Engineer: The target is protease synthase and sporulation negative regulatory protein pai 1, from Bacillota.

Target sequence: MEKIEIKKMTVSDAELLQTISIETYRDTFGAYNSEELMRIYLDEAYEINKLMKELQNEQSEFYWAMVDGEIAGYLKLNVDQAQSEKMGDHFLEIERIYVRSAFKANGIGSTLMALAIQRAQEQQKEAIWLGVWEHNHPALRFYKKHGFSHHSEHIFYMGDDAQTDYIFVKKINGGEMNE

Starting nanobody, numbered sequentially along the chain: QVQLQESGGGLVQAGGSLRLSCAASGNTRLIAITGWYRQAPGKERELVASINVDGKTNYADSVKGRFTISRDNAKNTVYLQMNSLKPEDTAVYYCAAQLLKPSGGFRRPRLTPPYWGQGTQVTVSS

Computed backbone of the complex, before any changes:
């Protein structure tokens, strides 16, 4: 089994994080949005100074998963005021968990999920939450496999296009096996 | 955030024309869709026309063929050309814009709630 190394990011990772973040977003949503809308969104959402500020935020944690010195995936975790929605002080958010396609089937996703669970336990959090688009079926299967379940949802309209994001939650229980 | 200022309303005879303008200021680069809405006394506010970032337009059936929405990106202004006006078009006309809202995780781009202008009165006499 290839050894997976975890490396915590610092602000010096900002440009590489920008590149990987744009890759992630286009892989997930590029087929569902016009190029002009995507370009405007990505220029704003992943602007380099914004990423640098996020990397320096003490309530957020960013990690690379590395295989043989190559980036295989990444993880973004938030607590407290850094959370993307108001879920409360007892939650840790997985804002991003991503495995690059060339590194699928190497256990990267499960390793990053284990790290998220470990960090929630170390900070004495009661649960982990994430937001996921209803049609991101690979992500939905992965989260359910790791013990997440539907908690709530948001329905909003983009013109006449209805969109639903699920809020999935996993409770952190000592001594339980998380299937 | 954006601020919207409407102009061009007024009194016009049936069969006449008016051109409404909606000038935007603030974070105008993030505008994903701009629309004109109208509200007659005692009625709900309804969409009249919209234009998105790709230039795609949408019209209410009641105005199709008579009204034209357009955009001047250099002036950050959206226009509603209203031709062949009818007394039924009498209403307060509102400009509205929704902006792309930054989001995280595996979520599609979201829009803000609409930012509204103050409205401009259009009155079409018989």
């Amino acid at each position: 089994m290839e050894k997976i190394e975890i490396k915590k990011m610092t602000v010096s990772d900002a440009e590489l994080l920008q590149t990987i973040s744009i890759e992630t977003y286009r892989d997930t949503f590029g087929a569902y949005n016009s190029e002009e809308l995507m370009r405007i969104y990505l220029d704003e959402a992943y602007e380099i100074n914004k990423l640098m500020k996020e990397l320096q935020n003490e309530q957020s944690e960013f990690y690379w998963a590395m295989v043989d010195g190559e980036i295989a995936g990444y993880l973004k975790l938030n607590v407290d005021q850094a959370q993307s929605e108001k879920m409360g002080d007892h939650f840790l958010e997985i804002e991003r968990i991503y495995v690059r396609s060339a590194f699928k089937a190497n256990g990267i996703g499960s390793t990053l999920m284990a790290l998220a669970i470990q960090r929630a336990q170390e900070q004495q959090k009661e649960a982990i939450w994430l937001g996921v688009w209803e049609h991101n079926h690979p992500a939905l299967r992965f989260y359910k496999k790791h013990g997440f379940s539907h908690h709530s949802e948001h329905i909003f309209y983009m013109g006449d296009d209805a969109q639903t994001d699920y809020i999935f939650v996993k409770k952190i229980n000592g001594g339980e096996m998380n299937e | 955030q954006v601020q919207l200022q409407e102009s061009g309303g007024g009194l016009v005879q049936a069969g006449g024309s008016l051109r409404l303008s909606c000038a935007a200021s603030g974070n105008t680069r993030l505008i994903a869709i701009t629309g004109w809405y109208r509200q007659a006394p005692g009625k709900e506010r309804e969409l009249v026309a919209s234009i998105n970032v790709d230039g795609k337009t949408n019209y209410a059936d009641s105005v199709k063929g008579r009204f034209t929405i357009s955009r001047d990106n250099a002036k950050n202004t959206v226009y509603l050309q209203m031709n062949s006006l009818k007394p039924e078009d009498t209403a307060v006309y509102y400009c509205a814009a929704q902006l792309l809202k930054p989001s995280g995780g595996f979520r599609r781009p979201r829009l803000t709630p609409p930012y509204w202008g103050q409205g401009t009165q259009v009155t079409v006499s018989s």

Analyst: Every structure and binding change here is computed, and none is measured.

Engineer: Tell me what R107L with R108L, in the binder's CDR3, does to affinity for the target.

Analyst: It lowers predicted affinity sharply, leaving no reliable pose. Arg107 forms a salt bridge with the target's Glu85, and Arg108 one with its Asp161. Leucine can make neither, though the paired substitutions hide which matters more. The starting design remains the running best.

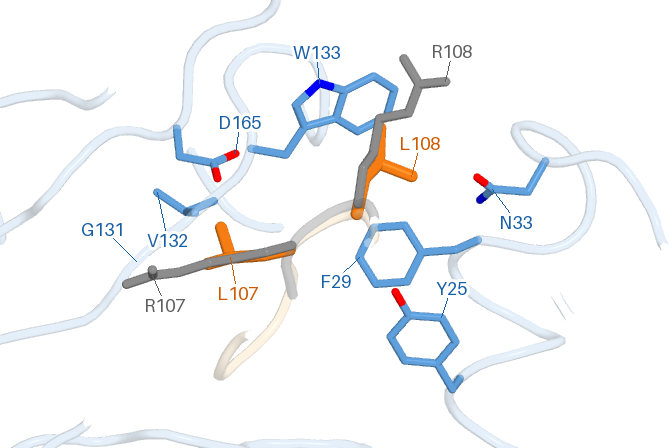
R107L and R108L near target Tyr25, Phe29, Trp133 and Asp165, with old side chains gray, new ones orange and target residues blue. Throughout, dashed lines are the polar contacts of just the one model drawn; the text counts only contacts that most of the models share.

Engineer: True or false: D54A, in CDR2, strengthens binding.

Analyst: False; predicted binding gets weaker. Asp54 hydrogen-bonds to Ser34 in a target loop, and alanine's methyl group cannot. Losing that bond is a plausible cause, although the variant's placement is uncertain.

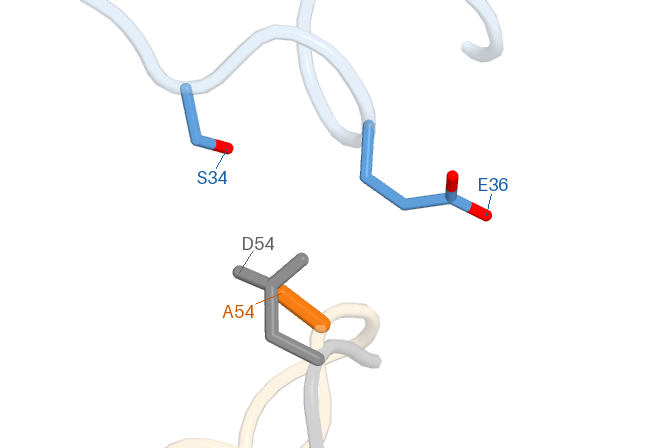
D54A beside target Ser34 and Glu36.

Engineer: Should L30I with P109G be considered a gain-of-binding variant?

Analyst: No, it loses much of its predicted binding and has no dependable pose. In CDR1, Leu30 rests against the target's Glu44, while Pro109 in CDR3 nestles among its Tyr25, Asn33, Leu37 and Tyr41. Glycine removes the ring and frees the backbone, but isoleucine's different branching could also contribute.

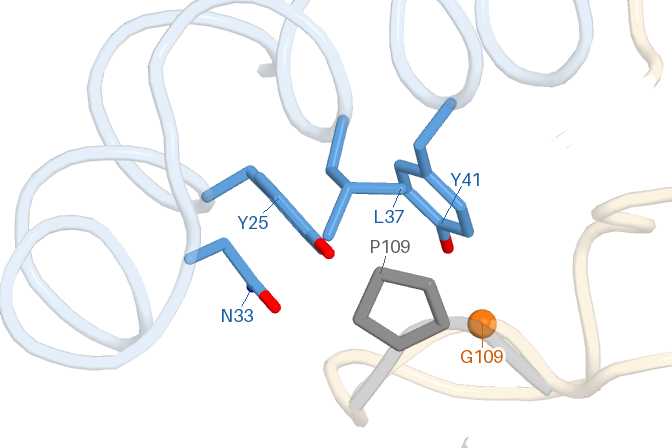
P109G with target Tyr25, Asn33, Leu37 and Tyr41.

Engineer: Could L100W, in CDR3, boost affinity?

Analyst: No, it is predicted to reduce binding severely. Leu100 lies against the target's helical Leu37, Ile40 and Tyr41. Tryptophan is also hydrophobic, but may be too bulky here; without a trustworthy pose, that remains an inference.

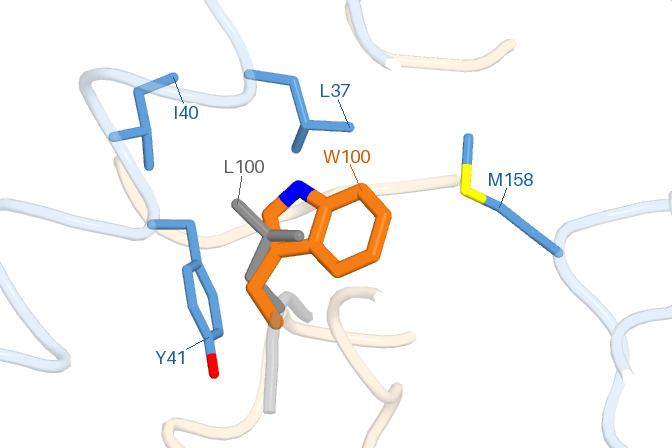
L100W against target Leu37, Ile40 and Tyr41.

Engineer: Is binding diminished in the variant with D54K and G105R?

Analyst: Yes, greatly diminished in the prediction, with no settled pose. Lysine reverses the charge of Asp54, the partner of target Ser34. Gly105 in CDR3 bonds backbone to backbone with Glu95 on a target strand, an approach that arginine might crowd. Either could be responsible.

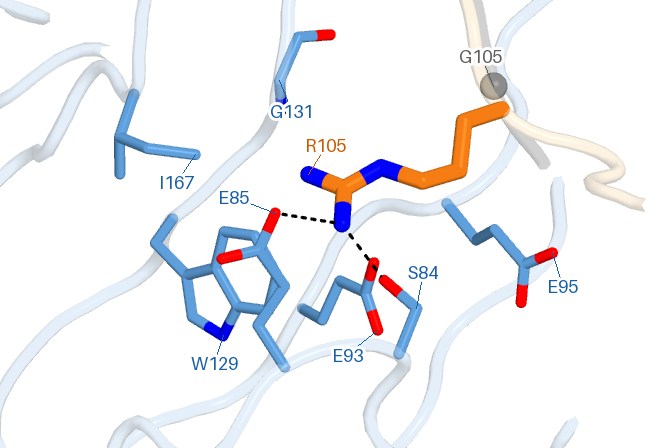
G105R near target Glu85, Glu95 and Trp129.

Engineer: Tell me whether the P109V variant gains or loses affinity.

Analyst: It loses predicted affinity, and its position on the target is unclear. Valine is close to proline in size and is nonpolar, but lacks the ring that restrains the backbone. The fit against target Tyr25, Leu37 and Tyr41 may depend on that shape.

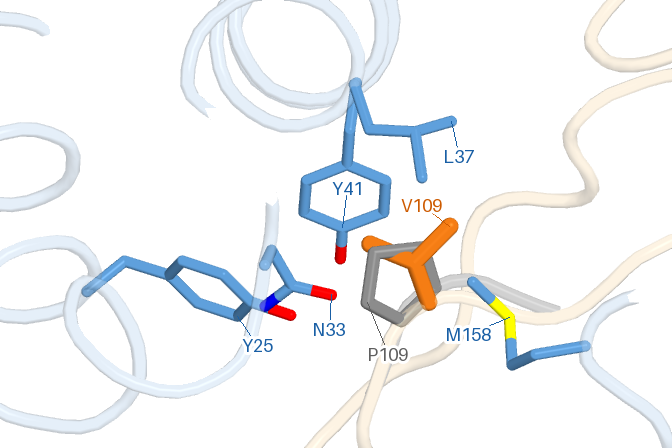
P109V among target Tyr25, Asn33, Leu37 and Tyr41.

Engineer: What does R29N, in CDR1, do to affinity?

Analyst: It lowers it, by prediction. Arg29 forms a salt bridge with the target's Glu44, whereas the shorter, neutral asparagine only grazes its Ile40. Elsewhere, binder Phe106 trades target Thr28 for Val132 and Tyr143, and binder Gly105 gains a backbone hydrogen bond to target Tyr98. Those gains apparently don't repay the lost charge pair.

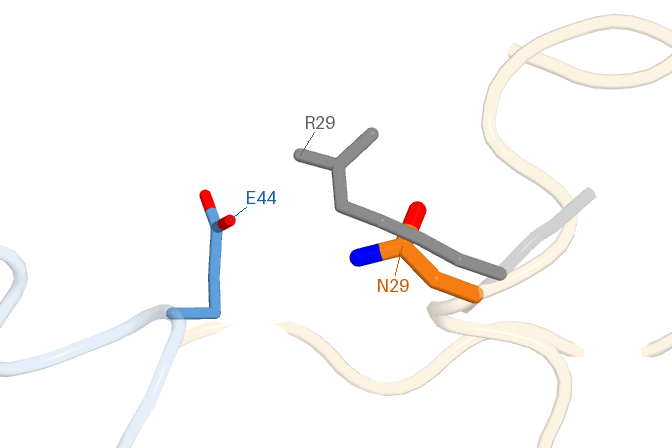
R29N beside target Glu44.

Engineer: True or false: D54L strengthens binding.

Analyst: False; modelled binding gets far weaker, and no convincing pose emerges. Like alanine, leucine cannot hydrogen-bond to target Ser34. It fares worse still, perhaps because it also brings a larger greasy group to a polar spot.

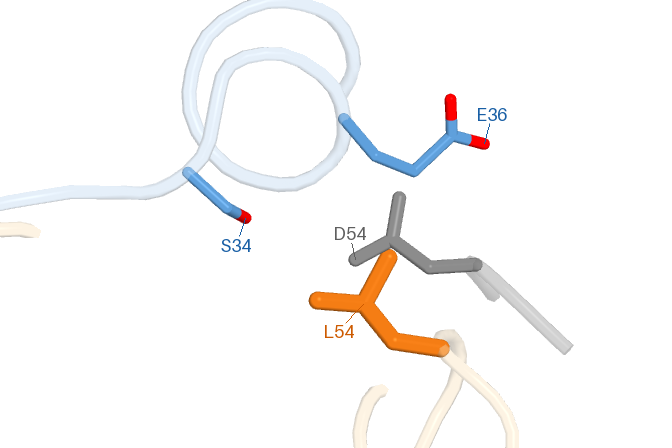
D54L near target Ser34 and Glu36.

Engineer: Should V53D with R110D count as a gain-of-binding variant?

Analyst: No, the predicted loss is large and the pose unreliable. Val53 in CDR2 contacts the target's Glu36, Leu37 and Ile40, a poor setting for a negative charge. Arg110 in CDR3 pairs with its Glu85 and Asp165, which would be expected to repel aspartate. This round cannot separate the two effects.

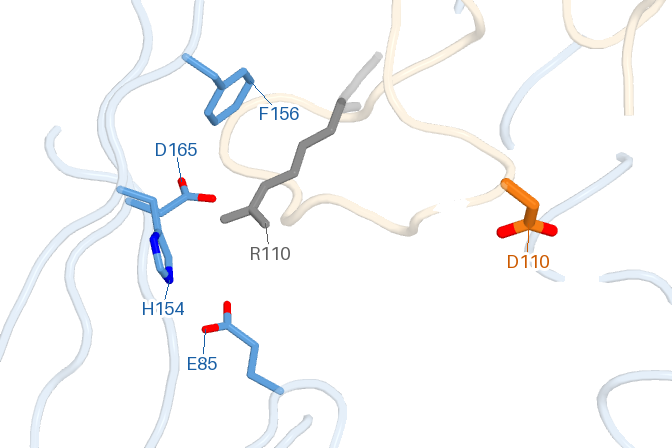
R110D, with the variant laid onto the earlier design's pose, near target Glu85, Phe156 and Asp165.

Engineer: Could L100G boost affinity?

Analyst: No, computed binding falls drastically, and the complex cannot be placed with confidence. Glycine leaves no side chain to cover target Leu37, Ile40 and Tyr41. Taken with the tryptophan result, this suggests the site prefers a medium-sized hydrophobic residue.

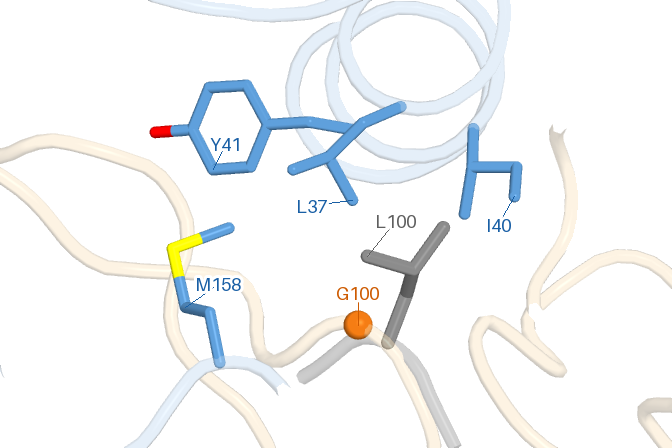
L100G facing target Leu37, Ile40 and Tyr41.

Engineer: Is binding diminished with P109G alone?

Analyst: Yes, it is predicted to fall. Glycine only brushes target Tyr25 and Tyr41, giving up proline's contacts with Asn33 and Leu37. The neighboring binder Arg108 also loses its hydrogen bond to the backbone of target Tyr32, though binder Pro102 picks up target Ala45. The predicted drop is smaller than when L30I accompanies it, hinting that L30I adds a cost.

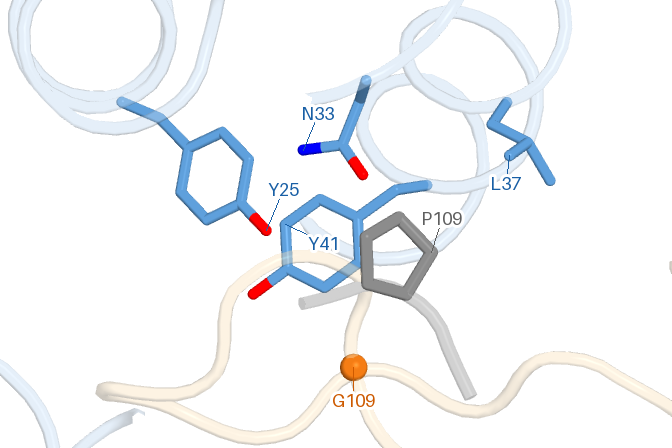
P109G with target Tyr25, Asn33, Leu37 and Tyr41.

Engineer: Does the variant with L100P and P109A gain or lose affinity?

Analyst: It loses a great deal of predicted affinity, with no credible pose. Both original residues touch target Leu37 and Tyr41, so this patch is disturbed from two sides. Moving a proline may also reshape CDR3, but neither substitution can be blamed individually.

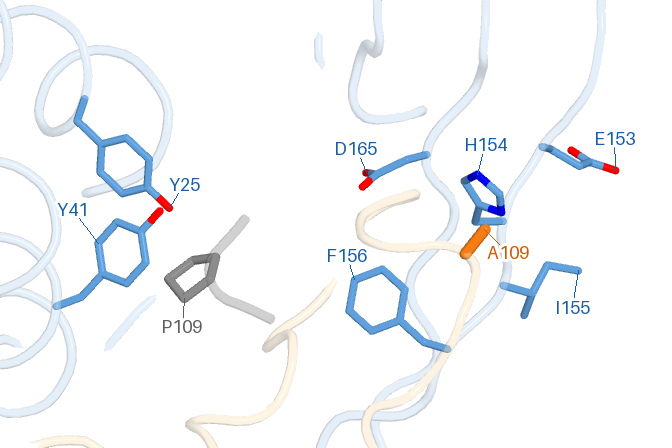
P109A, with the variant laid onto the earlier design's pose, near target Tyr25, Tyr41 and Phe156.

Engineer: Tell me what G104N with R108L, both in CDR3, does to affinity.

Analyst: It lowers computed affinity. Asn104 sits against the target's Glu95, which glycine hardly reaches. Leu108, however, keeps only target Gln163, dropping arginine's contacts with Phe29 and Trp133 and its bonds to Tyr32 and Asp161. Binder Pro109 also slips off target Tyr25. The losses around position 108 seem the likelier cause, though that isn't isolated.

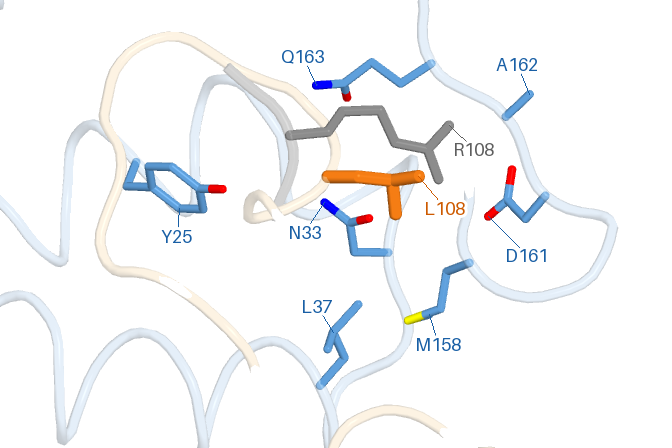
R108L near target Asn33, Asp161 and Gln163.

Engineer: True or false: D54N with R108F strengthens binding.

Analyst: False; predicted binding is much weaker, and the pose is in doubt. Phenylalanine might seem suited to target Phe29 and Trp133, but its side chain offers no hydrogen bonds. Asparagine could still bond to target Ser34, yet lacks aspartate's charge. The contacts don't settle which matters.

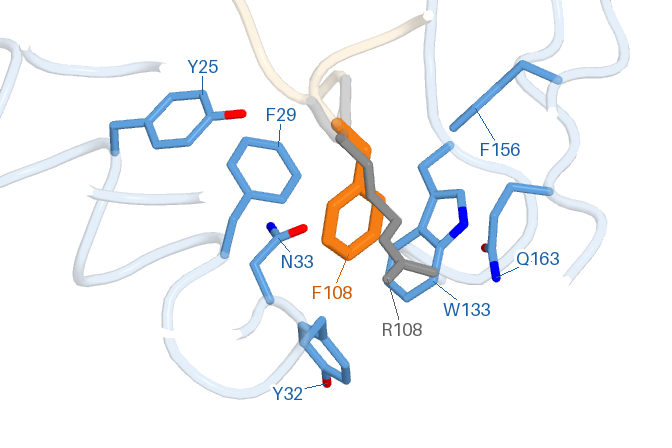
R108F near target Phe29, Tyr32 and Trp133.

Engineer: Should P102I with R108N, both in CDR3, be considered a gain-of-binding variant?

Analyst: Yes, it gains predicted binding and becomes the running best. Pro102 scarcely meets the target, while Ile102 settles against its Tyr41, Glu44 and Ala45. Asn108 keeps target Phe29 and Trp133 and hydrogen-bonds to Asn33 and Gln163, in place of the bonds to Tyr32 and Asp161. Binder Arg110 loses its salt bridge to target Glu85, so some charge pairs are apparently dispensable. Added packing and a compact polar side chain may both help, but neither is tested alone.

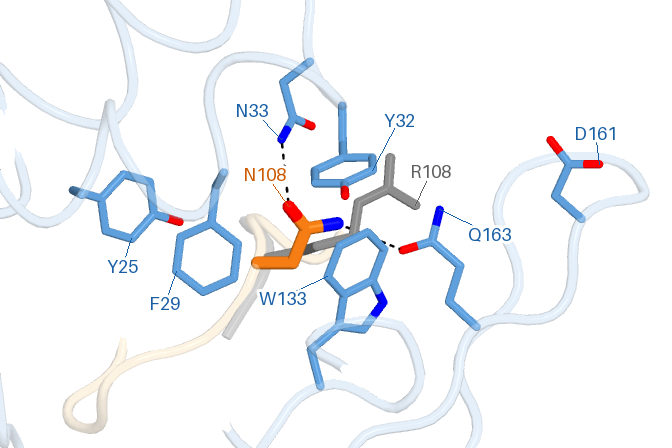
R108N among target Phe29, Asn33, Trp133 and Gln163.

Engineer: On that new running best, could V53H with P109F boost affinity?

Analyst: No, it is expected to reduce binding by a wide margin. Phe109 keeps proline's partners, adding target Met38 and a backbone hydrogen bond to Tyr25. But His53 holds only target Leu37, losing Glu36 and Ile40, and binder Asp54 lets go of target Ser34. Extra contacts at one position evidently don't ensure a better fit overall.

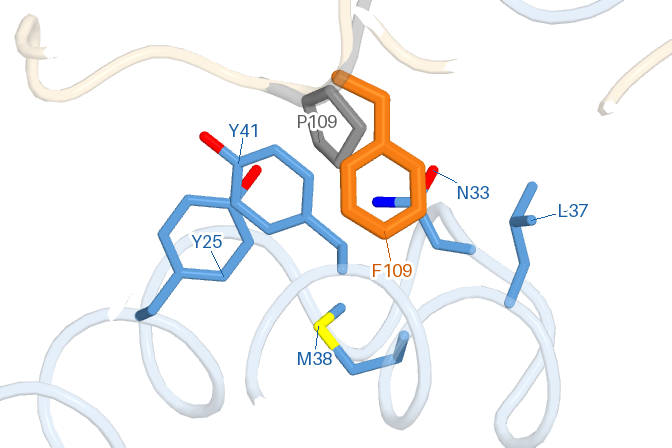
P109F against target Tyr25, Leu37, Met38 and Tyr41.

Engineer: Is binding diminished when K101I, in CDR3, is added to the running best?

Analyst: No; it is predicted to be enhanced, and this becomes the running best. Lys101 only skims target Tyr41, whereas isoleucine lies against Phe156 on a target strand, a natural hydrophobic partner. The loop's other contacts shift too: binder Gly104 and Phe106 gain backbone hydrogen bonds to target Arg96 and Glu95, respectively, while binder Gly105 loses one. Phe106 also exchanges target Thr24 and Tyr25 for Tyr98. The benefit may come from both packing and rearrangement.

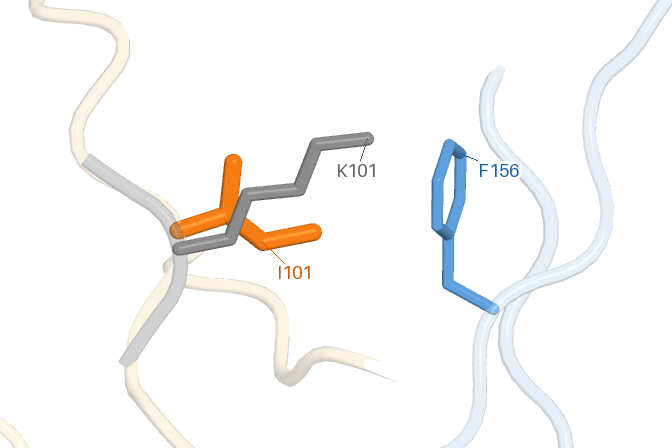
K101I beside target Phe156.

Engineer: Tell me whether adding V53I gains or loses affinity.

Analyst: It loses predicted affinity. Isoleucine keeps target Leu37 and Ile40 but no longer touches Glu36, although binder Phe106 regains target Thr24. Even one extra carbon may spoil the fit against this helix, so valine stays.

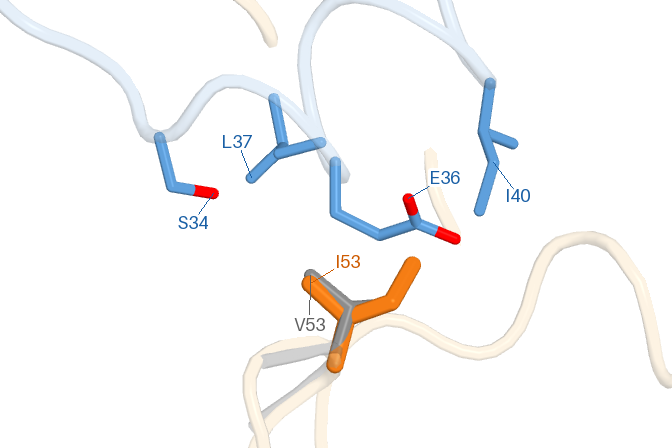
V53I near target Glu36, Leu37 and Ile40.

Engineer: Which design is best overall?

Analyst: The one carrying K101I, P102I and R108N. It has a confidently modelled interface and is predicted to bind far better than the starting design.

Final sequence: QVQLQESGGGLVQAGGSLRLSCAASGNTRLIAITGWYRQAPGKERELVASINVDGKTNYADSVKGRFTISRDNAKNTVYLQMNSLKPEDTAVYYCAAQLLIISGGFRNPRLTPPYWGQGTQVTVSS

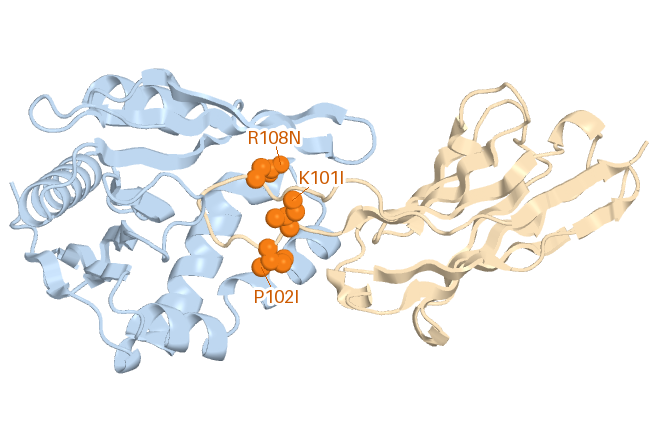
The whole final complex, with the target pale blue, the binder pale orange and side chains that differ from the start as orange spheres.

Engineer: What does this target want from a binder?

Analyst: The predictions favor closely fitted nonpolar side chains over the target's Leu37, Ile40 and Tyr41, supplied by binder Val53, Leu100 and Pro109. They also favor isoleucines at 101 and 102, positions that originally make little contact, reaching target Phe156 and the helix around Ala45.

Among polar contacts, they favor binder Arg29 opposite target Glu44, Asp54 at target Ser34, and Asn108 bonding to target Asn33. Binder Arg107 and Arg110 face the target's acidic Glu85 and Asp165, while Gly104 and Phe106 supply backbone bonds, though none of these four is changed alone.

The predictions discourage enlarging Val53, making Leu100 much bigger or smaller, replacing Pro109 or Asp54, and losing the charge at 29. Hydrophobic residues at 107 or 108, arginine at 105 and aspartate at 110 also look unfavorable, but that evidence comes only from paired substitutions.